User: How does this antibody Fv sit on its target, a DUF4440 domain-containing protein from Gammaproteobacteria?

Target: MHTSLKKKLVELELYLLKADVRVSVQDLDQLIHDDFLEFGGSGISFGKKEVLKQLPREKCPEFSATAFELRHLSCDVAQLVYRATMKKPGEFITRYSLRSSLWRKSQGRWQMIFHQGTPCEPF

Starting design: VH: QVQLVQSGAEVKKPGASVKVSCKASGYTIKYYSLHWVRQAPGQGLEWMGYILSIIDLEKYNEKFRGKATMTSDTSASTAYMELSSLRSDDTAVYYCARLNKRTYALDYWGQGTTVTVSS VL: DIVMTQSPSTLSASVGDRVTITCKASQDIGIYLAWYQQKPGKAPKLLISDASSLQSGVPSRFSGSGSGTEFTLTISSLQPDDFATYFCQQGYTSSLTFGQGTKLEIK

The predicted pose of the binder on its target:
């Protein structure tokens, strides 16, 4: 039973969505793996350098994340899948997406190595 | 109303160990790095390291690796710093302090814990 | 490690004086500099963050300036409550370092 790992990785995923974390280059640097890759909903891809540069410059959107499921892929790799909403500052529309993150454990702690958001219909 | 309250003064003999506590209130301790700073009598401030428990990270000033051990109990909102194999030059005031995530300044400090090591 | 060097180490001044304390970093730290005041037997108190941002409740006679490698703390009109030791601290790296301190004494 991997209930404690699910709770931990959900906590880390939600931590990355907090406004005060997203402005902290140091926190982001520790939580995001150097080989990080993201496929954005618009079809662009980017890595850790772009995340550390861009997130602190953005106003934090309103996020919600629900329906988390953990897929334990190996002793050191896990996949977290969930449903998310995002509302950018100053906008009226809510964007819906299905999300997937890969987390890797090394040297005693977990870091995100992959994230993908796929736009979807409202749920 | 962020507040850090540390355990009381300790008098120890050389070779003993001591565990200093720092109880946080007014915020969630696991989401902020908690730093330890020492000040020997008549001396300046010396950074010892920090713990950031949400990501299971402890970072030590190399001078204190093997001397200091930093832990936390997030359910008790309390951080700990243990000093082992005490020597007289470990006599100091030890502070816990919270790091501000935006400015990287230590915005809230505990009142300090005096550790005296004497034979 | 980033070395923070304060000057002067001791400063004697009278009530009403304008005083300036400087802090030099061994490398560019941007604006990630904080100033602290410490009175005997008390914990340090944060005065200024981001090199120049005054903390809530700190008197307006305190000001900070600088960026990169050179920073100053200025007290425009010294009050009796201001006689204390002052420290700078860099937060550019996660391994924090402090200046050695400046003791501000009554003349």
């Amino acid at each position: 039973m991997h209930t404690s790992l699910k709770k931990k990785l959900v906590e880390l995923e939600l931590y990355l969505l907090k406004a005060d974390v997203r402005v902290s280059v140091q926190d982001l640097d520790q939580l995001i793996h150097d080989d990080f890759l993201e496929f954005g909903g618009s079809g662009i891809s980017f890595g850790k350098k772009e995340v550390l540069k861009q997130l602190p410059r953005e106003k934090c959107p309103e996020f919600s994340a629900t329906a988390f499921e953990l897929r334990h892929l190996s002793c050191d790799v896990a996949q977290l899948v969930y449903r998310a909403t995002m509302k950018k500052p100053g906008e009226f529309i809510t964007r819906y997406s299905l999300r997937s993150s890969l987390w890797r454990k090394s040297q005693g702690r977990w870091q995100m190595i992959f994230h993908q958001g796929t736009p979807c219909e409202p749920f | 109303q962020v507040q850090l309250v540390q355990s009381g003064a300790e008098v120890k003999k050389p070779g003993a160990s001591v565990k200093v506590s720092c109880k946080a209130s007014g915020y969630t301790i696991k989401y902020y790095s908690l730093h330890w700073v020492r000040q020997a009598p008549g001396q300046g401030l010396e950074w010892m390291g920090y713990i950031l428990s949400i990501i299971d990270l402890e970072k030590y000033n190399e001078k204190f690796r093997g001397k200091a051990t930093m832990t936390s109990d997030t359910s008790a909102s309390t951080a700990y710093m243990e000093l082992s194999s005490l020597r007289s030059d470990d006599t100091a005031v030890y502070y816990c302090a919270r790091l501000n995530k935006r400015t990287y300044a230590l915005d809230y400090w505990g009142q300090g814990t005096t550790v005296t090591v004497s034979s | 490690d980033i070395v923070m060097t304060q000057s002067p180490s001791t400063l004697s001044a009278s009530v009403g004086d304008r005083v300036t304390i400087t802090c030099k970093a061994s490398q560019d730290i941007g604006i990630y500099l904080a100033w602290y005041q410490q009175k005997p037997g008390k914990a340090p108190k944060l005065l200024i963050s981001d090199a120049s941002s005054l903390q809530s409740g700190v008197p307006s006679r305190f000001s900070g300036s600088g960026s990169g490698t050179e920073f100053t703390l200025t007290i425009s009109s010294l009050q009796p409550d201001d006689f204390a030791t002052y420290f700078c601290q860099q937060g550019y790296t996660s391994s924090l370092t402090f200046g050695q301190g400046t003791k501000l004494e009554i003349k």

Advisor: All structures and binding effects here are inferred by computation, not observed. Numbering runs sequentially along each chain, and binder residues are marked VH or VL.

The Fv covers a mostly helical patch. VH Tyr31 and Ile54 lie against target Tyr15, while VH Ile55 and Leu57 rest on target Gln30. Salt bridges join VH Lys30, Asp56 and Lys101 to target Glu11, Lys8 and Asp27, respectively. VH Tyr32 hydrogen-bonds to target Asp20, and VH Tyr104 and VL Gly91 meet target Gln26.

User: What does the swap VH Y31T do?

Advisor: VH Tyr31, in CDR-H1, lies against target Tyr15 and Lys18 and makes a backbone hydrogen bond to that tyrosine. This candidate is a large predicted loss against the start. No reliable binding pose emerges, but threonine is probably too small to replace the ring's packing.

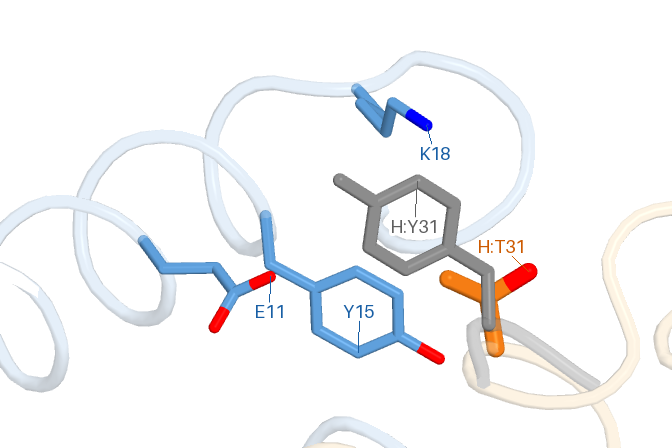
VH Y31T is shown with the old side chain gray, the new one orange, and target Glu11, Tyr15 and Lys18 blue. These views use one predicted model apiece and draw its polar contacts as dashes; the description keeps to bonds found in a majority of the models.

User: And VH Y31V together with VH L57S?

Advisor: These replace the same tyrosine and the leucine touching target Gln30. Another large predicted loss follows, so the start remains the working design. The pose is uncertain and neither swap is isolated, though losing the ring could explain both results at VH 31.

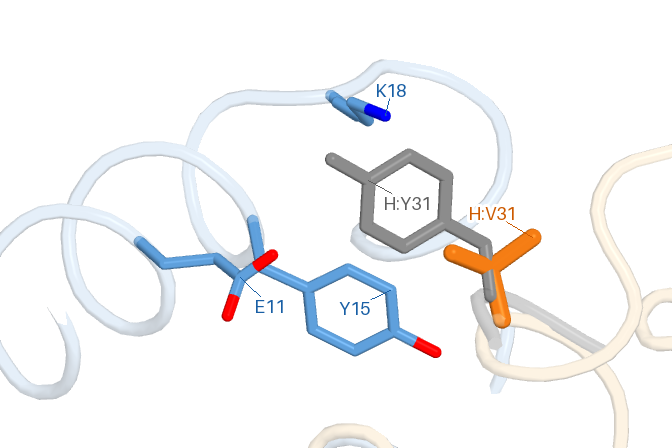
VH Y31V appears with target Glu11, Tyr15 and Lys18.

User: What about VH L99R?

Advisor: VH Leu99, in CDR-H3, only grazes target Gln26. The swap brings a predicted gain and enters the working design. Arginine hydrogen-bonds to target Gln26 and forms a salt bridge with target Asp27, while VH Lys101 adds a backbone hydrogen bond to target Ser24. A long, positive side chain seems to reach polar partners that leucine cannot use.

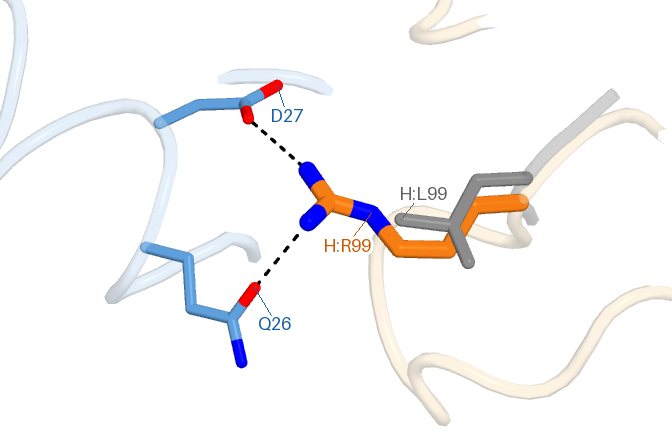
VH L99R is drawn with target Gln26 and Asp27.

User: How does VH D56F fare?

Advisor: VH Asp56, in CDR-H2, pairs with target Lys8. The predicted loss is large, and aspartate stays. The complex cannot be modelled with confidence, but phenylalanine has no charge to offer the lysine, which is a likely cause.

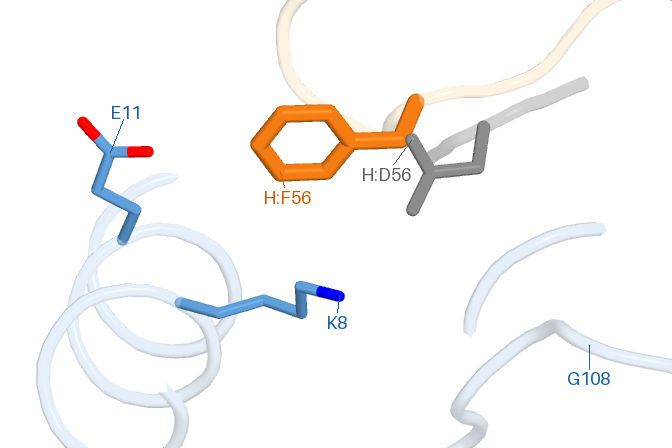
VH D56F is shown with target Lys8, Glu11 and Gly108.

User: What happens with VH Y104E?

Advisor: VH Tyr104, in CDR-H3, hydrogen-bonds to the backbone of target Val25 and leans on target Gln26. This is a large predicted gain, so the working design now carries VH L99R and Y104E. Glutamate still touches target Gln26 but gives up the hydrogen bond, so the contacts do not explain the improvement.

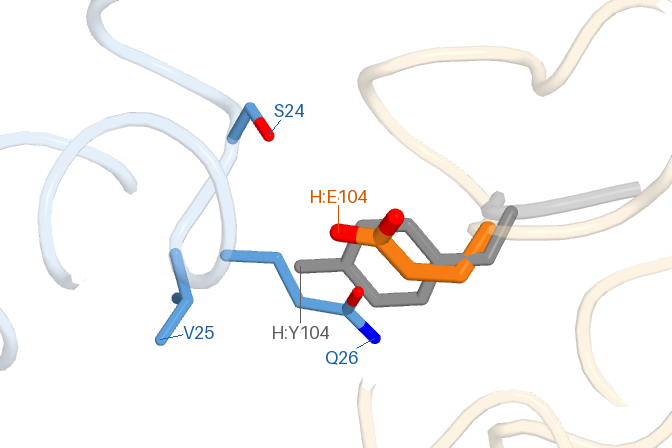
VH Y104E appears with target Ser24, Val25 and Gln26.

User: What if VH R99L restores the leucine?

Advisor: VH Arg99 rests against target Gln26, hydrogen-bonds to it and pairs with target Asp27. Reverting gives a predicted loss, and arginine is kept. Leucine finds no lasting contact, which suggests that arginine's reach and polarity still matter alongside VH Glu104.

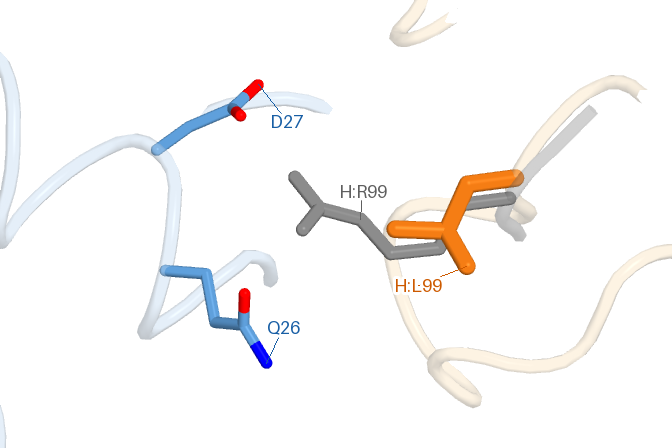
VH R99L is drawn with target Gln26 and Asp27.

User: How about VH I54L?

Advisor: VH Ile54, in CDR-H2, nestles against target Glu11, Leu12 and Tyr15, with a backbone hydrogen bond to target Lys8. The candidate shows a large predicted loss and is dropped. Leucine keeps the packing partners but loses that bond. Elsewhere, VH Tyr31 gains a hydrogen bond to target Glu11, VH Tyr32 loses its bond to target Asp20, and backbone bonds to target Gln26 move from VL Gly91 and Thr93 to VL Tyr92 and Ser94. Leucine's different branching may shift how the whole Fv sits.

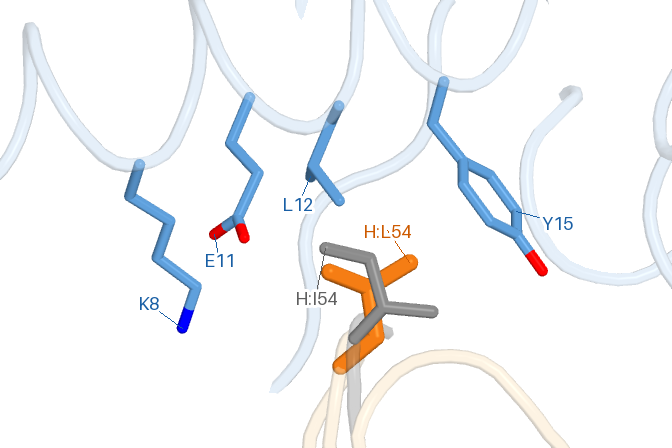
VH I54L is shown with target Lys8, Glu11, Leu12 and Tyr15.

User: What does VH D56F do with VH Glu104 present?

Advisor: VH Asp56 still has its salt bridge to target Lys8. Again the result is a large predicted loss, leaving the working design as it is. This time there is a pose, with the ring lying against the lysine, apparently a poor substitute for charge pairing.

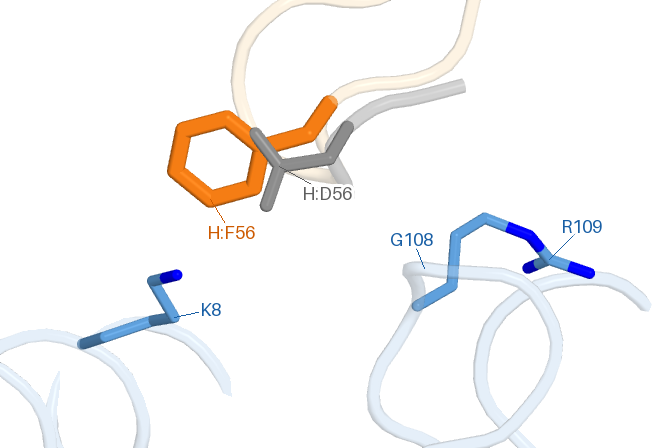
VH D56F appears with target Lys8, Gly108 and Arg109.

User: And VH D56L?

Advisor: This replaces the same partner of target Lys8. It too is set aside as a large predicted loss. Leucine touches the lysine, and backbone bonds to target Gln26 move from VL Gly91 and Thr93 to VL Tyr92 and Ser94. Aromatic and aliphatic replacements fare alike, pointing to the missing negative charge.

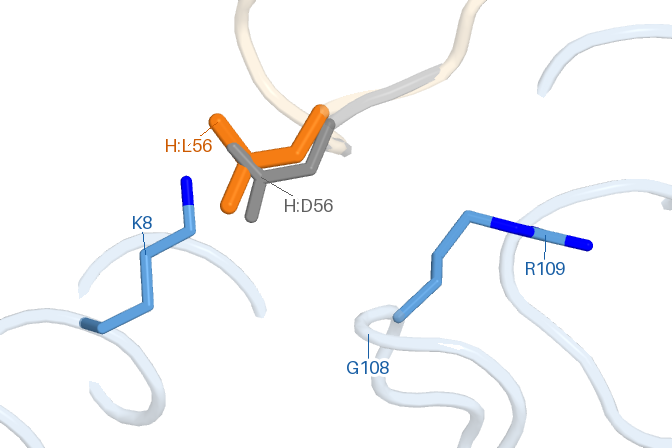
VH D56L is drawn with target Lys8, Gly108 and Arg109.

User: What comes of VH L52Q with VL Y92K?

Advisor: VH Leu52, in CDR-H2, only brushes target Tyr15 and Asp27, and VL Tyr92, in CDR-L3, scarcely reaches target Gln26. Together the swaps yield a predicted gain, and both join the working design. VH Gln52 hydrogen-bonds to target Asp27, and VL Lys92 and Ser94 make backbone hydrogen bonds to target Gln26. Gone are the salt bridge from VH Arg99 to target Asp27 and the bonds from VH Tyr32 to target Asp20 and VL Gly91 to target Gln26. The new polar contacts presumably outweigh these, though neither swap can be credited alone.

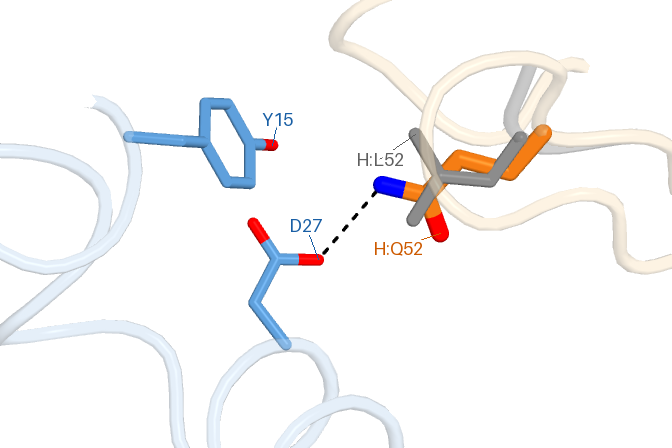
VH L52Q is shown with target Tyr15 and Asp27.

User: And VH I55T with VH R102F?

Advisor: VH Ile55, in CDR-H2, covers target Gln30 and Leu31, while VH Arg102, in CDR-H3, touches target Val23. A large predicted loss rules the pair out. Threonine retains only target Leu31, and phenylalanine stays on target Val23. Target Gln26 gains a hydrogen bond from VH Ser33 but loses its packing with VH Glu104 and its bonds to VL Lys92 and Ser94. Thinner contact may be responsible, through either swap or both.

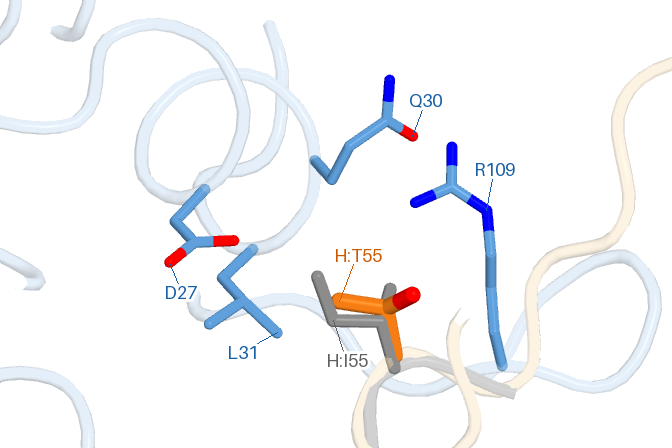
VH I55T appears with target Asp27, Gln30, Leu31 and Arg109.

User: How does VH I55M compare?

Advisor: It replaces the same isoleucine over target Gln30 and Leu31. Predicted binding is essentially unchanged, so isoleucine stays. Methionine keeps both contacts and also reaches target Asp27, suggesting that another sizeable nonpolar side chain can do the job.

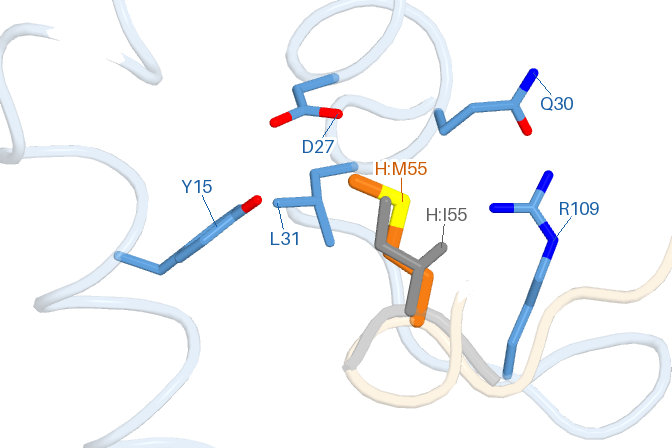
VH I55M is drawn with target Tyr15, Asp27, Gln30, Leu31 and Arg109.

User: What about VH K30R?

Advisor: VH Lys30, in CDR-H1, forms a salt bridge with target Glu11. The candidate is predicted to be about level with the working design, which keeps lysine. Arginine preserves the bridge, although VH Ile54 loses its backbone bond to target Lys8. Either positive side chain appears to serve.

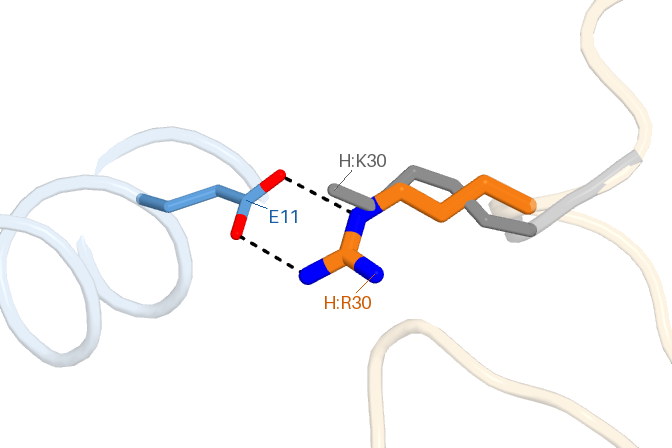
VH K30R is shown with target Glu11.

User: What does VH I55E do?

Advisor: VH Ile55 still sits on target Gln30 and Leu31. Here the swap is a predicted loss and is not kept. Glutamate touches target Asp27 and Leu31, and VH Gln52 gains a hydrogen bond to target Tyr15. Repulsion between the new carboxylate and target Asp27 is the likely cost, since neutral methionine is tolerated there.

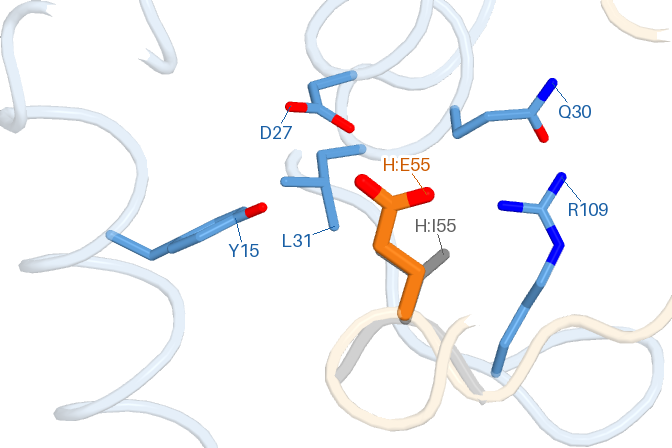
VH I55E appears with target Tyr15, Asp27, Gln30, Leu31 and Arg109.

User: And VL G91L?

Advisor: VL Gly91, in CDR-L3, now only skims target Gln26. The outcome is a predicted loss, so glycine remains. Leucine makes no consistent target contact. VH Gln52 gains a hydrogen bond to target Tyr15, but target Gln26 loses its packing with VH Glu104 and its backbone bonds with VL Lys92 and Ser94. The added bulk may disturb the loops around that glutamine.

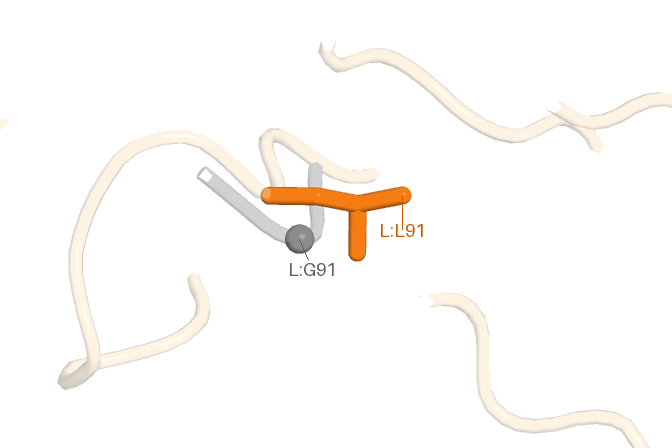
VL G91L is shown with no target residue near enough to draw.

User: Which design is best overall?

Advisor: It is the one carrying VH L52Q, L99R and Y104E with VL Y92K, a large predicted gain over the start with a confidently modelled interface.

Final design: VH: QVQLVQSGAEVKKPGASVKVSCKASGYTIKYYSLHWVRQAPGQGLEWMGYIQSIIDLEKYNEKFRGKATMTSDTSASTAYMELSSLRSDDTAVYYCARRNKRTEALDYWGQGTTVTVSS VL: DIVMTQSPSTLSASVGDRVTITCKASQDIGIYLAWYQQKPGKAPKLLISDASSLQSGVPSRFSGSGSGTEFTLTISSLQPDDFATYFCQQGKTSSLTFGQGTKLEIK

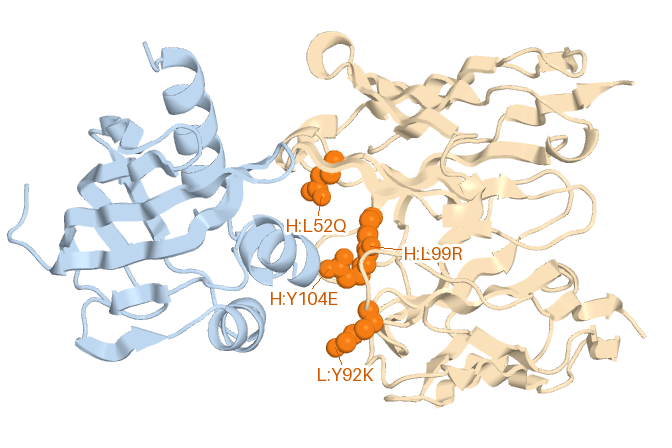
The whole final complex has the target pale blue, the binder pale orange, and side chains that differ from the start as orange spheres.

User: What does this target want from a binder?

Advisor: Around target Tyr15, the predictions favor tyrosine at VH 31 and isoleucine at VH 54. Over target Gln30 and Leu31, they favor a nonpolar side chain at VH 55, either isoleucine or methionine. They also favor complementary charges: aspartate at VH 56 for target Lys8, and lysine or arginine at VH 30 for target Glu11. VH Lys101 pairs with target Asp27, though no candidate varies it.

Near target Gln26 and Asp27, polar residues are preferred: arginine at VH 99, glutamate at VH 104 and, as a pair, VH Gln52 and VL Lys92. In the final model, VH Arg99 only packs against target Gln26, while VH Glu104 also hydrogen-bonds to that residue's backbone.

The predictions argue against small branched residues at VH 31, leucine at VH 54 or 99, hydrophobic residues at VH 56, negative charge at VH 55, and bulk at VL 91.